The target, a tetratricopeptide repeat protein 24-like sequence from Eupercaria, possibly a single domain of the protein: MASDASPSGDGEVKVRRRSEERRSEERRSEERRSEERKEVQEAGIEELTSAGHRALQEGRTEDALTCFNHALKAAGQLQDSRVLRACSFNLGAAYVEAGRPQKGLDLLRLAQSGPKADRLPDLQFNLALAHNELGQNQQAAAYFLQAAQLYRSQGDGGSEGDACMELSRCYSRVQVRTGTRNRT

The starting design, a 65-residue minibinder: MRRWSSSSTIRTRGGRRILDFAKILALLRSSSSLSEEEKEENRKEAKELKKELRENGFLSDDDDE

Computed backbone of the complex, before any changes:
Amino acid sequence: MASDASPSGDGEVKVRRRSEERRSEERRSEERRSEERKEVQEAGIEELTSAGHRALQEGRTEDALTCFNHALKAAGQLQDSRVLRACSFNLGAAYVEAGRPQKGLDLLRLAQSGPKADRLPDLQFNLALAHNELGQNQQAAAYFLQAAQLYRSQGDGGSEGDACMELSRCYSRVQVRTGTRNRT
Amino acid sequence: MRRWSSSSTIRTRGGRRILDFAKILALLRSSSSLSEEEKEENRKEAKELKKELRENGFLSDDDDE
Repeated sequence: MASDASPSGDGEVKVRRRSEERRSEERRSEERRSEERKEVQEAGIEELTSAGHRALQEGRTEDALTCFNHALKAAGQLQDSRVLRACSFNLGAAYVEAGRPQKGLDLLRLAQSGPKADRLPDLQFNLALAHNELGQNQQAAAYFLQAAQLYRSQGDGGSEGDACMELSRCYSRVQVRTGTRNRT
Repeated sequence: MRRWSSSSTIRTRGGRRILDFAKILALLRSSSSLSEEEKEENRKEAKELKKELRENGFLSDDDDE
């Protein structure tokens, strides 16, 4: 195609206007493709989270780890720390459920690094369960107590009850170890 | 229908809390209401989190775009 515009003023203006329209259309096309990629990753996270949850309910813990790990990978594509932390939270909980509490704790601590993490009773509760499975009764009790207080402040009496029950079990184990408190 | 538990988490058989897809969906939908400064902070934090996840073996280099 000839590169020169007509020497008439109409030809130059028309050529510039078409270049701007083409550039604008290319920008809109790039925006659509970027949004479509986000939508695919978002749908994948949604489906994988649901599948992981079902696997846990059915006792298929290795399948749950796979689902939540794939959800975490998809979250990495979104460049959004909030979603990454949420997926790390779920994968961490799944590792604890699978009897691998140290890996679970590593992931839960990454979720804990977020803002207002100390106000999330479900996170405190999962941290407590991980420490409990590691035999770290004092750390578990501290997290269960924090979770119970937060659940109460949020009006979640059912979860408060769960946390108090677990806390009582932790105190019972600590009391057995310190049953010789008659020391001077 | 509105009588479901108000909790956005689900309990596993072992008592762990899992964020359900509704909580994940709420996070995804809220991204359009974030300021550009908030989005940039989230991207910066996401890079740091991805680095930690790779170092701990939960992500691989192949997971990057």

The site is mostly helical. An extended binder loop runs past the target's Glu97, Asn90 and Phe89 and reaches an acidic patch at Asp122 and Asp162. The binder's second and third helices meet the target around Glu42 and from Gly76 to Ala86, and its tail lies along Leu72 and Lys73.

All structures and binding changes here come from computation, with nothing measured in the lab. Each design makes one edit to the incumbent, the best binder so far.

## Design 1: Glu65Gln

The binder's last residue, Glu65, only grazes the target's Gln77. Predicted binding with Glu65Gln holds. The glutamine finds no steady partner, so charge at this tip seems to matter little. The starting design remains the incumbent.

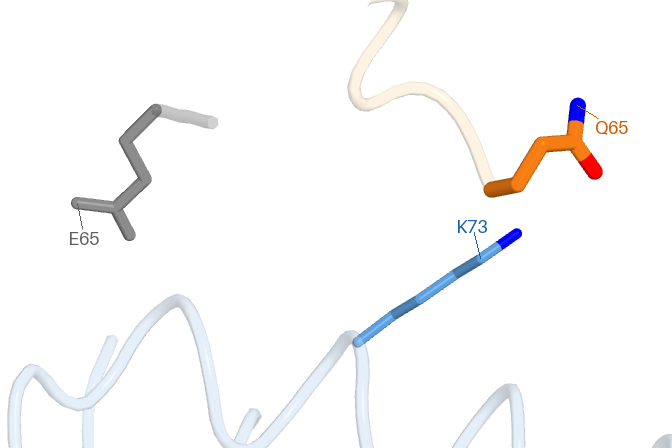
Glu65Gln near the target's Lys73, with the old binder laid onto the new pose, the old side chain gray, the new one orange and target residues blue. Each close-up shows one of several predicted models, with close polar atoms joined by dashes; the text counts only contacts that most of the models share.

## Design 2: Arg17Pro

In the binder's loop, Arg17 forms salt bridges with the target's Asp122 and Asp162, hydrogen-bonds to Tyr151 and Ser159, and packs against Asp122 and Phe125. Relative to the incumbent, Arg17Pro is predicted to bind about the same. Proline gives up the polar side-chain contacts but keeps the packing and a backbone hydrogen bond to the target's Asn126. Exposed salt bridges may barely repay the cost of shedding water. Arginine stays.

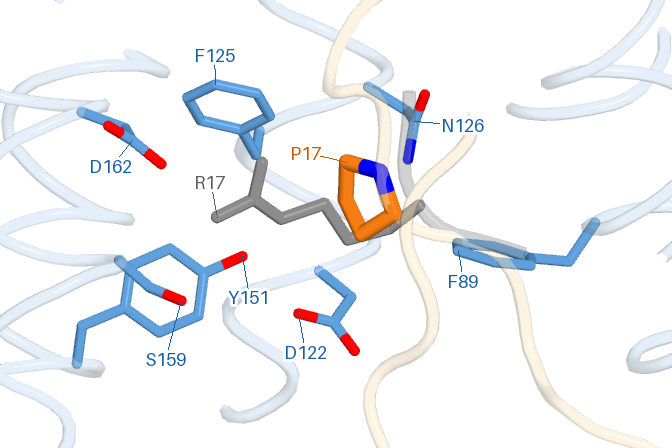
Arg17Pro with the target's Asp122, Phe125, Asn126 and Asp162.

## Design 3: Arg13Leu

Arg13, in the same loop, brushes the target's Leu56, Gln57, Gly59 and Glu97. In this binder, Arg13Leu does not alter predicted binding. Leucine makes similarly faint contact, apparently burying too little surface to help, and is not kept.

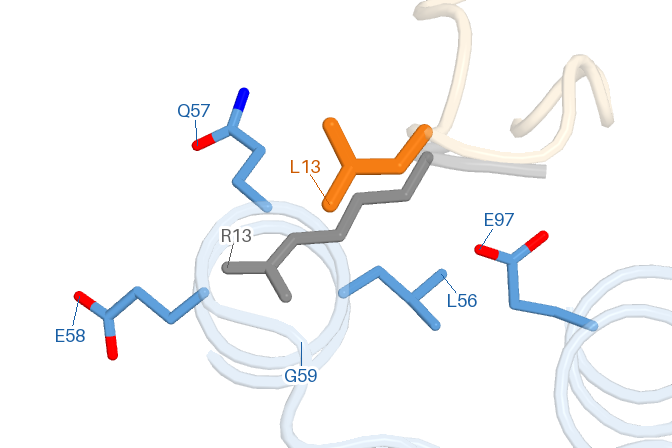
Arg13Leu beside the target's Leu56, Gln57 and Glu97.

## Design 4: Glu52Ala

Glu52, on the binder's third helix, rests against the target's Leu110. Modelled binding with Glu52Ala is essentially unchanged. Alanine scarcely reaches Leu110, but the binder's Leu53 also covers that residue, which may make the loss tolerable. The incumbent stands.

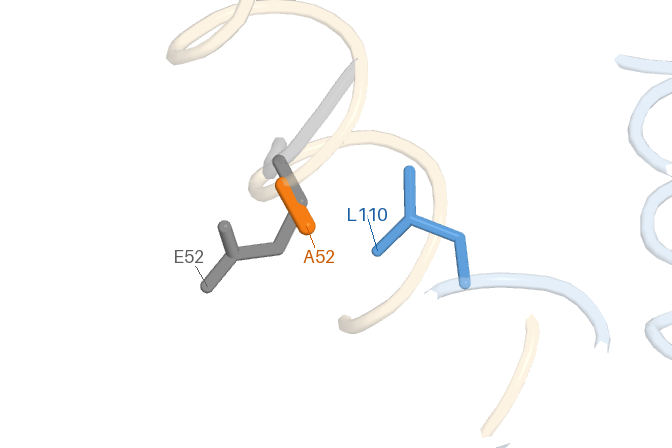
Glu52Ala opposite the target's Leu110.

## Design 5: Leu28His

On the binder's second helix, Leu28 packs against the target's Glu42 and Val83. Leu28His is expected to bind about as well as the incumbent. Histidine hydrogen-bonds to the target's Glu42 and Asp80 and packs against Leu78 and Val83. Lost contacts elsewhere, including the binder's Leu27 packing against the target's Arg82, may offset these gains. The edit is set aside.

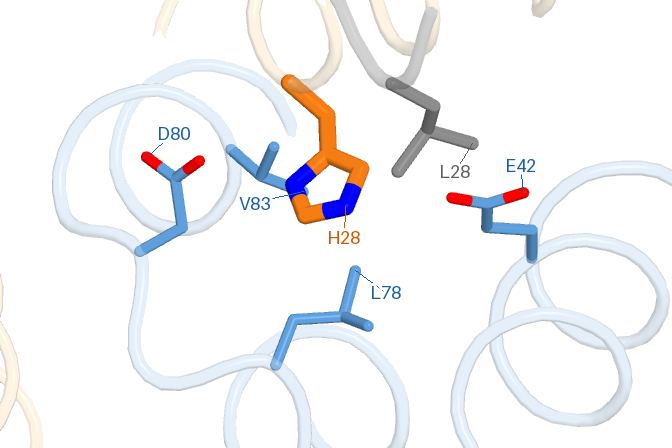
Leu28His among the target's Glu42, Leu78, Asp80 and Val83.

## Design 6: Lys50Gln

Lys50, on the third helix, hydrogen-bonds to the backbone of the target's Gly76 and lies against Gly76 and Leu84. Here Lys50Gln makes no real difference to computed binding. Glutamine loses Leu84 but keeps both interactions with Gly76, suggesting that a neutral hydrogen-bond donor suffices. Lysine is retained.

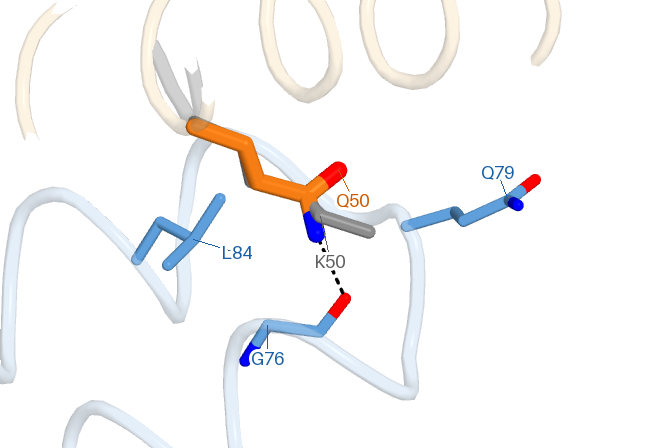
Lys50Gln with the target's Gly76 and Leu84.

## Design 7: Asp64Tyr

Asp64, in the binder's tail, makes only glancing contact with the target's Gln77. Predicted binding with Asp64Tyr stays level. The ring settles on no target surface, probably because the tail's end is loosely held. The incumbent is unchanged.

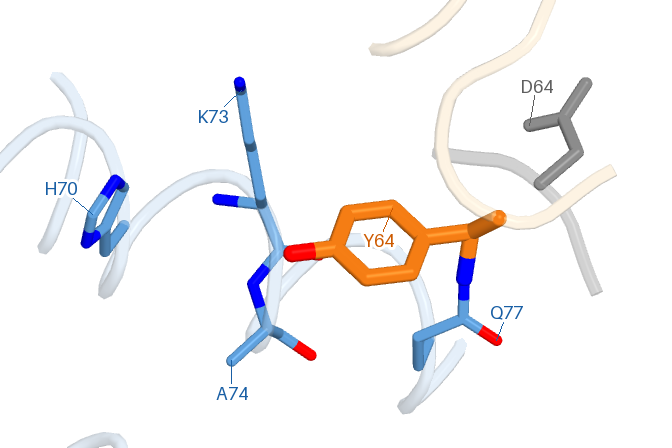
Asp64Tyr near the target's Lys73 and Gln77.

## Design 8: Leu59Trp

Earlier in the tail, Leu59 sits against the target's Leu72 and Lys73. Relative to the incumbent, Leu59Trp should bind much the same, according to the prediction. Tryptophan extends to the target's Gly76, while the binder's Lys50 loses its hydrogen bond there and its contact with Leu84. The larger ring seems to trade one interaction for another, and leucine stays.

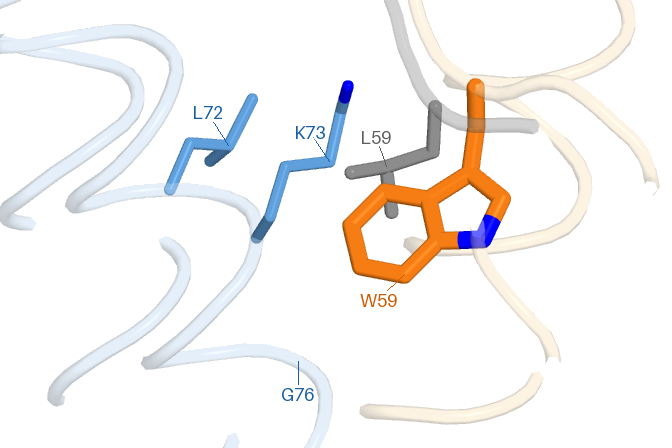
Leu59Trp against the target's Leu72, Lys73 and Gly76.

## Design 9: Ser31Tyr

Ser31, on the second helix, lies just within reach of the target's Asp80 and Arg82. In this binder, Ser31Tyr boosts predicted binding. Tyrosine packs against Asp80, in a short target loop between helices. Its broad ring probably covers surface that serine is too small to reach. This design becomes the incumbent.

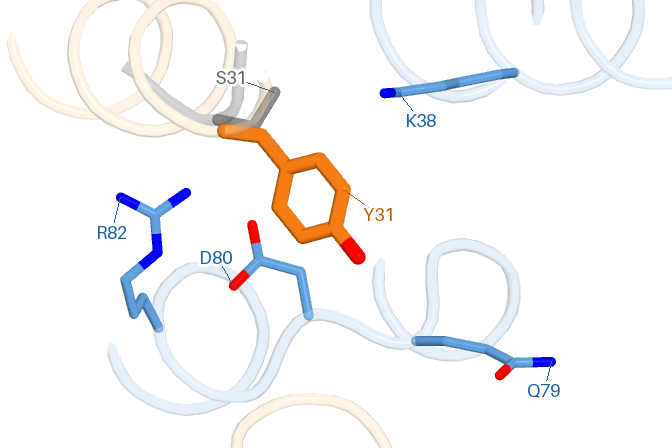
Ser31Tyr beside the target's Asp80 and Arg82.

## Design 10: Leu19Met

The binder's Leu19 packs against the target's Ala86 and Phe89, and its backbone hydrogen-bonds to Asn90. Computed binding with Leu19Met holds. Methionine preserves these contacts and adds a backbone hydrogen bond to the target's His53. A nonpolar side chain of similar size appears to serve equally well, and the incumbent keeps leucine.

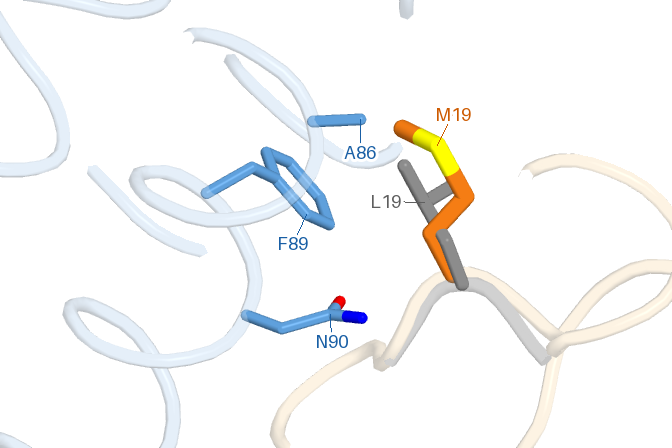
Leu19Met with the target's Ala86, Phe89 and Asn90.

## Design 11: Leu28Ile

The incumbent's Leu28 still lies against the target's Glu42 and Val83. Relative to the incumbent, Leu28Ile is predicted to bind better. Isoleucine keeps both partners and adds the target's Leu78. The binder's Arg29 gains a salt bridge to Glu42, though its Ile24 leaves the target's Ala86. Histidine also reached Leu78 without a predicted gain, so the likely advantage is a well-fitted nonpolar shape between Leu78 and Val83. Ile28 joins Tyr31 in the new incumbent.

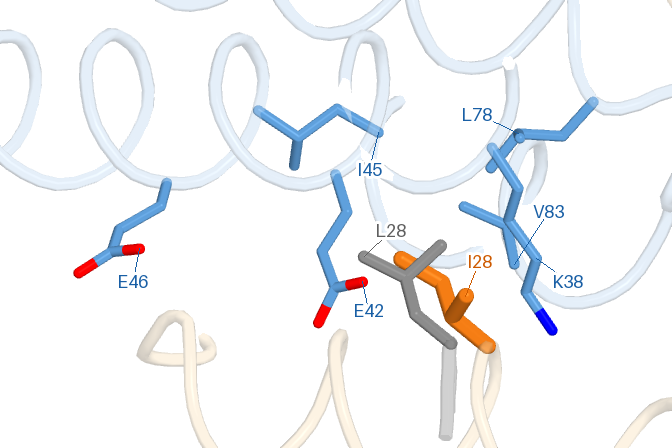
Leu28Ile among the target's Glu42, Leu78 and Val83.

## Design 12: Leu34Gln

Leu34, in the loop after the binder's second helix, skims the target's Arg82. Here Leu34Gln reduces predicted binding. Glutamine only brushes the target's Asp80 and Arg82, and the binder's distant Asp63 loses a backbone hydrogen bond to Gln77. The local contacts do not explain the drop; leucine may help support the binder's own fold. The edit is discarded.

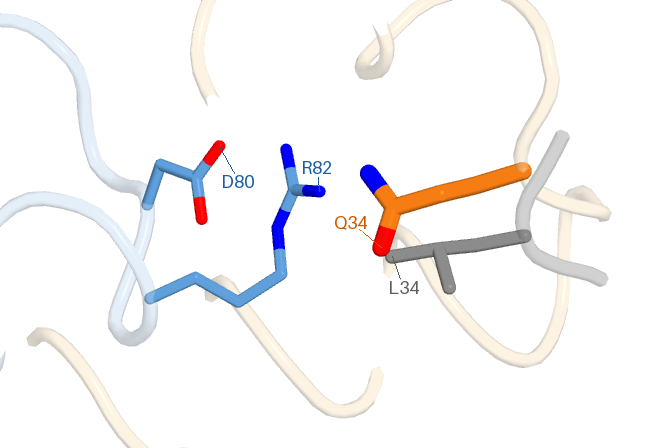
Leu34Gln near the target's Asp80 and Arg82.

## Design 13: Leu25Arg

In the incumbent, Leu25 on the second helix leans on the target's Glu42. Modelled binding with Leu25Arg stays about the same. Arginine forms a salt bridge with the target's Glu46, but the binder's Arg29 loses its bridge to Glu42 and Ile28 loses touch with Leu78. The exchanges plausibly cancel, and the incumbent stands.

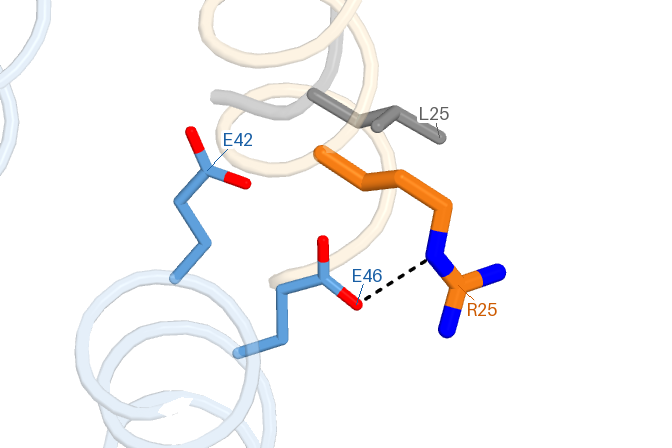
Leu25Arg with the target's Glu42 and Glu46.

## Design 14: Arg17Leu

The binder's Arg17 still makes its salt bridges and hydrogen bonds at the target's acidic patch. Arg17Leu is expected to bind on a par with the incumbent. Like proline, leucine keeps the packing against the target's Asp122 and Phe125 and the backbone bond to Asn126. These shared contacts probably matter more than the charge. Arginine again stays.

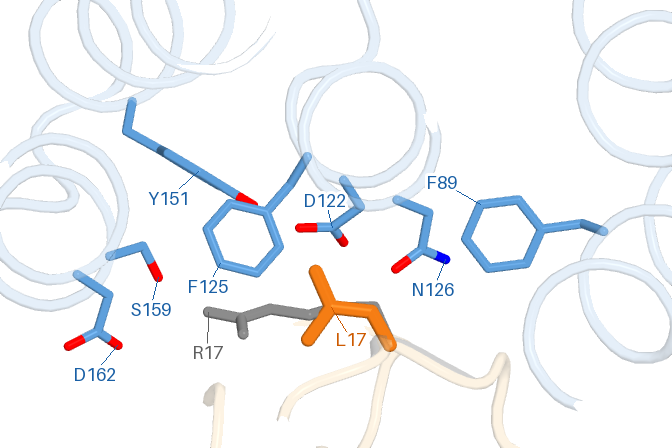
Arg17Leu with the target's Asp122, Phe125, Asn126 and Asp162.

## Design 15: Leu19Ala

The binder's Leu19 spans the target's Ala86 and Phe89, with its backbone bonded to Asn90. In this binder, Leu19Ala reduces computed binding. Alanine keeps Phe89 and the backbone bond but no longer reaches Ala86. Since methionine is tolerated, the position seems to need enough nonpolar bulk to cover both residues. The edit is not kept.

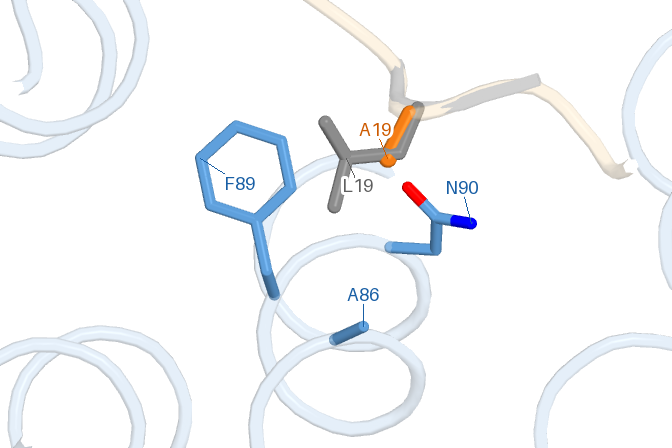
Leu19Ala with the target's Ala86, Phe89 and Asn90.

## Design 16: Leu27Lys

Leu27, on the second helix, packs against the target's Arg82 and hydrogen-bonds to it through the backbone. Predicted binding with Leu27Lys worsens. Lysine makes no lasting target contact, and the binder's neighbouring Ile28 comes away from the target's Leu78 and Val83. A positive charge beside Arg82, in place of a nonpolar side chain, may unseat this part of the helix. Leucine is retained.

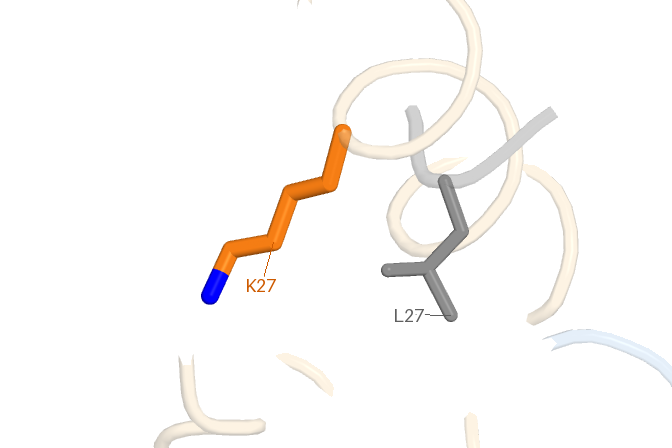
Leu27Lys, with the old binder laid onto the new pose and no target residue close enough to be drawn.

## The resulting binder

The best design is design 11, which carries Leu28Ile and Ser31Tyr. Its interface is modelled with confidence, and it is predicted to bind far better than the starting design.

Its sequence: MRRWSSSSTIRTRGGRRILDFAKILALIRSYSSLSEEEKEENRKEAKELKKELRENGFLSDDDDE

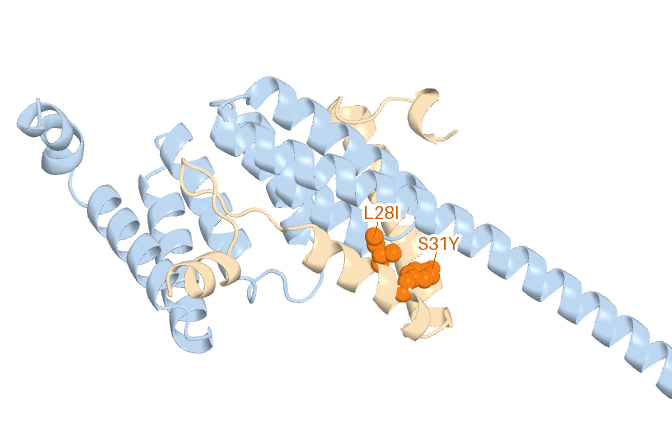
The whole final complex, with the target pale blue, the binder pale orange and the side chains that differ from the start as orange spheres.

The predictions favor close packing by the binder's second helix: leucine at 27 against the target's Arg82, isoleucine at 28 against Leu78 and Val83, and tyrosine at 31 over Asp80. They also favor leucine or methionine at binder position 19, covering the target's Ala86 and Phe89, and leucine at 34, for less clear reasons.

Binder position 17 accepts arginine, proline or leucine, all of which keep the packing against the target's Phe125 and the backbone bond to Asn126. The binder's Arg16 near the target's Glu97, and its Leu49, Leu53 and Phe58 on nonpolar target surface, also make extensive contact, though no edit tests them.

The predictions argue against shrinking binder position 19 to alanine, placing lysine at 27 or putting glutamine at 34. They show no reward for extra bulk in the tail, or for new polar contacts that come at the cost of existing ones.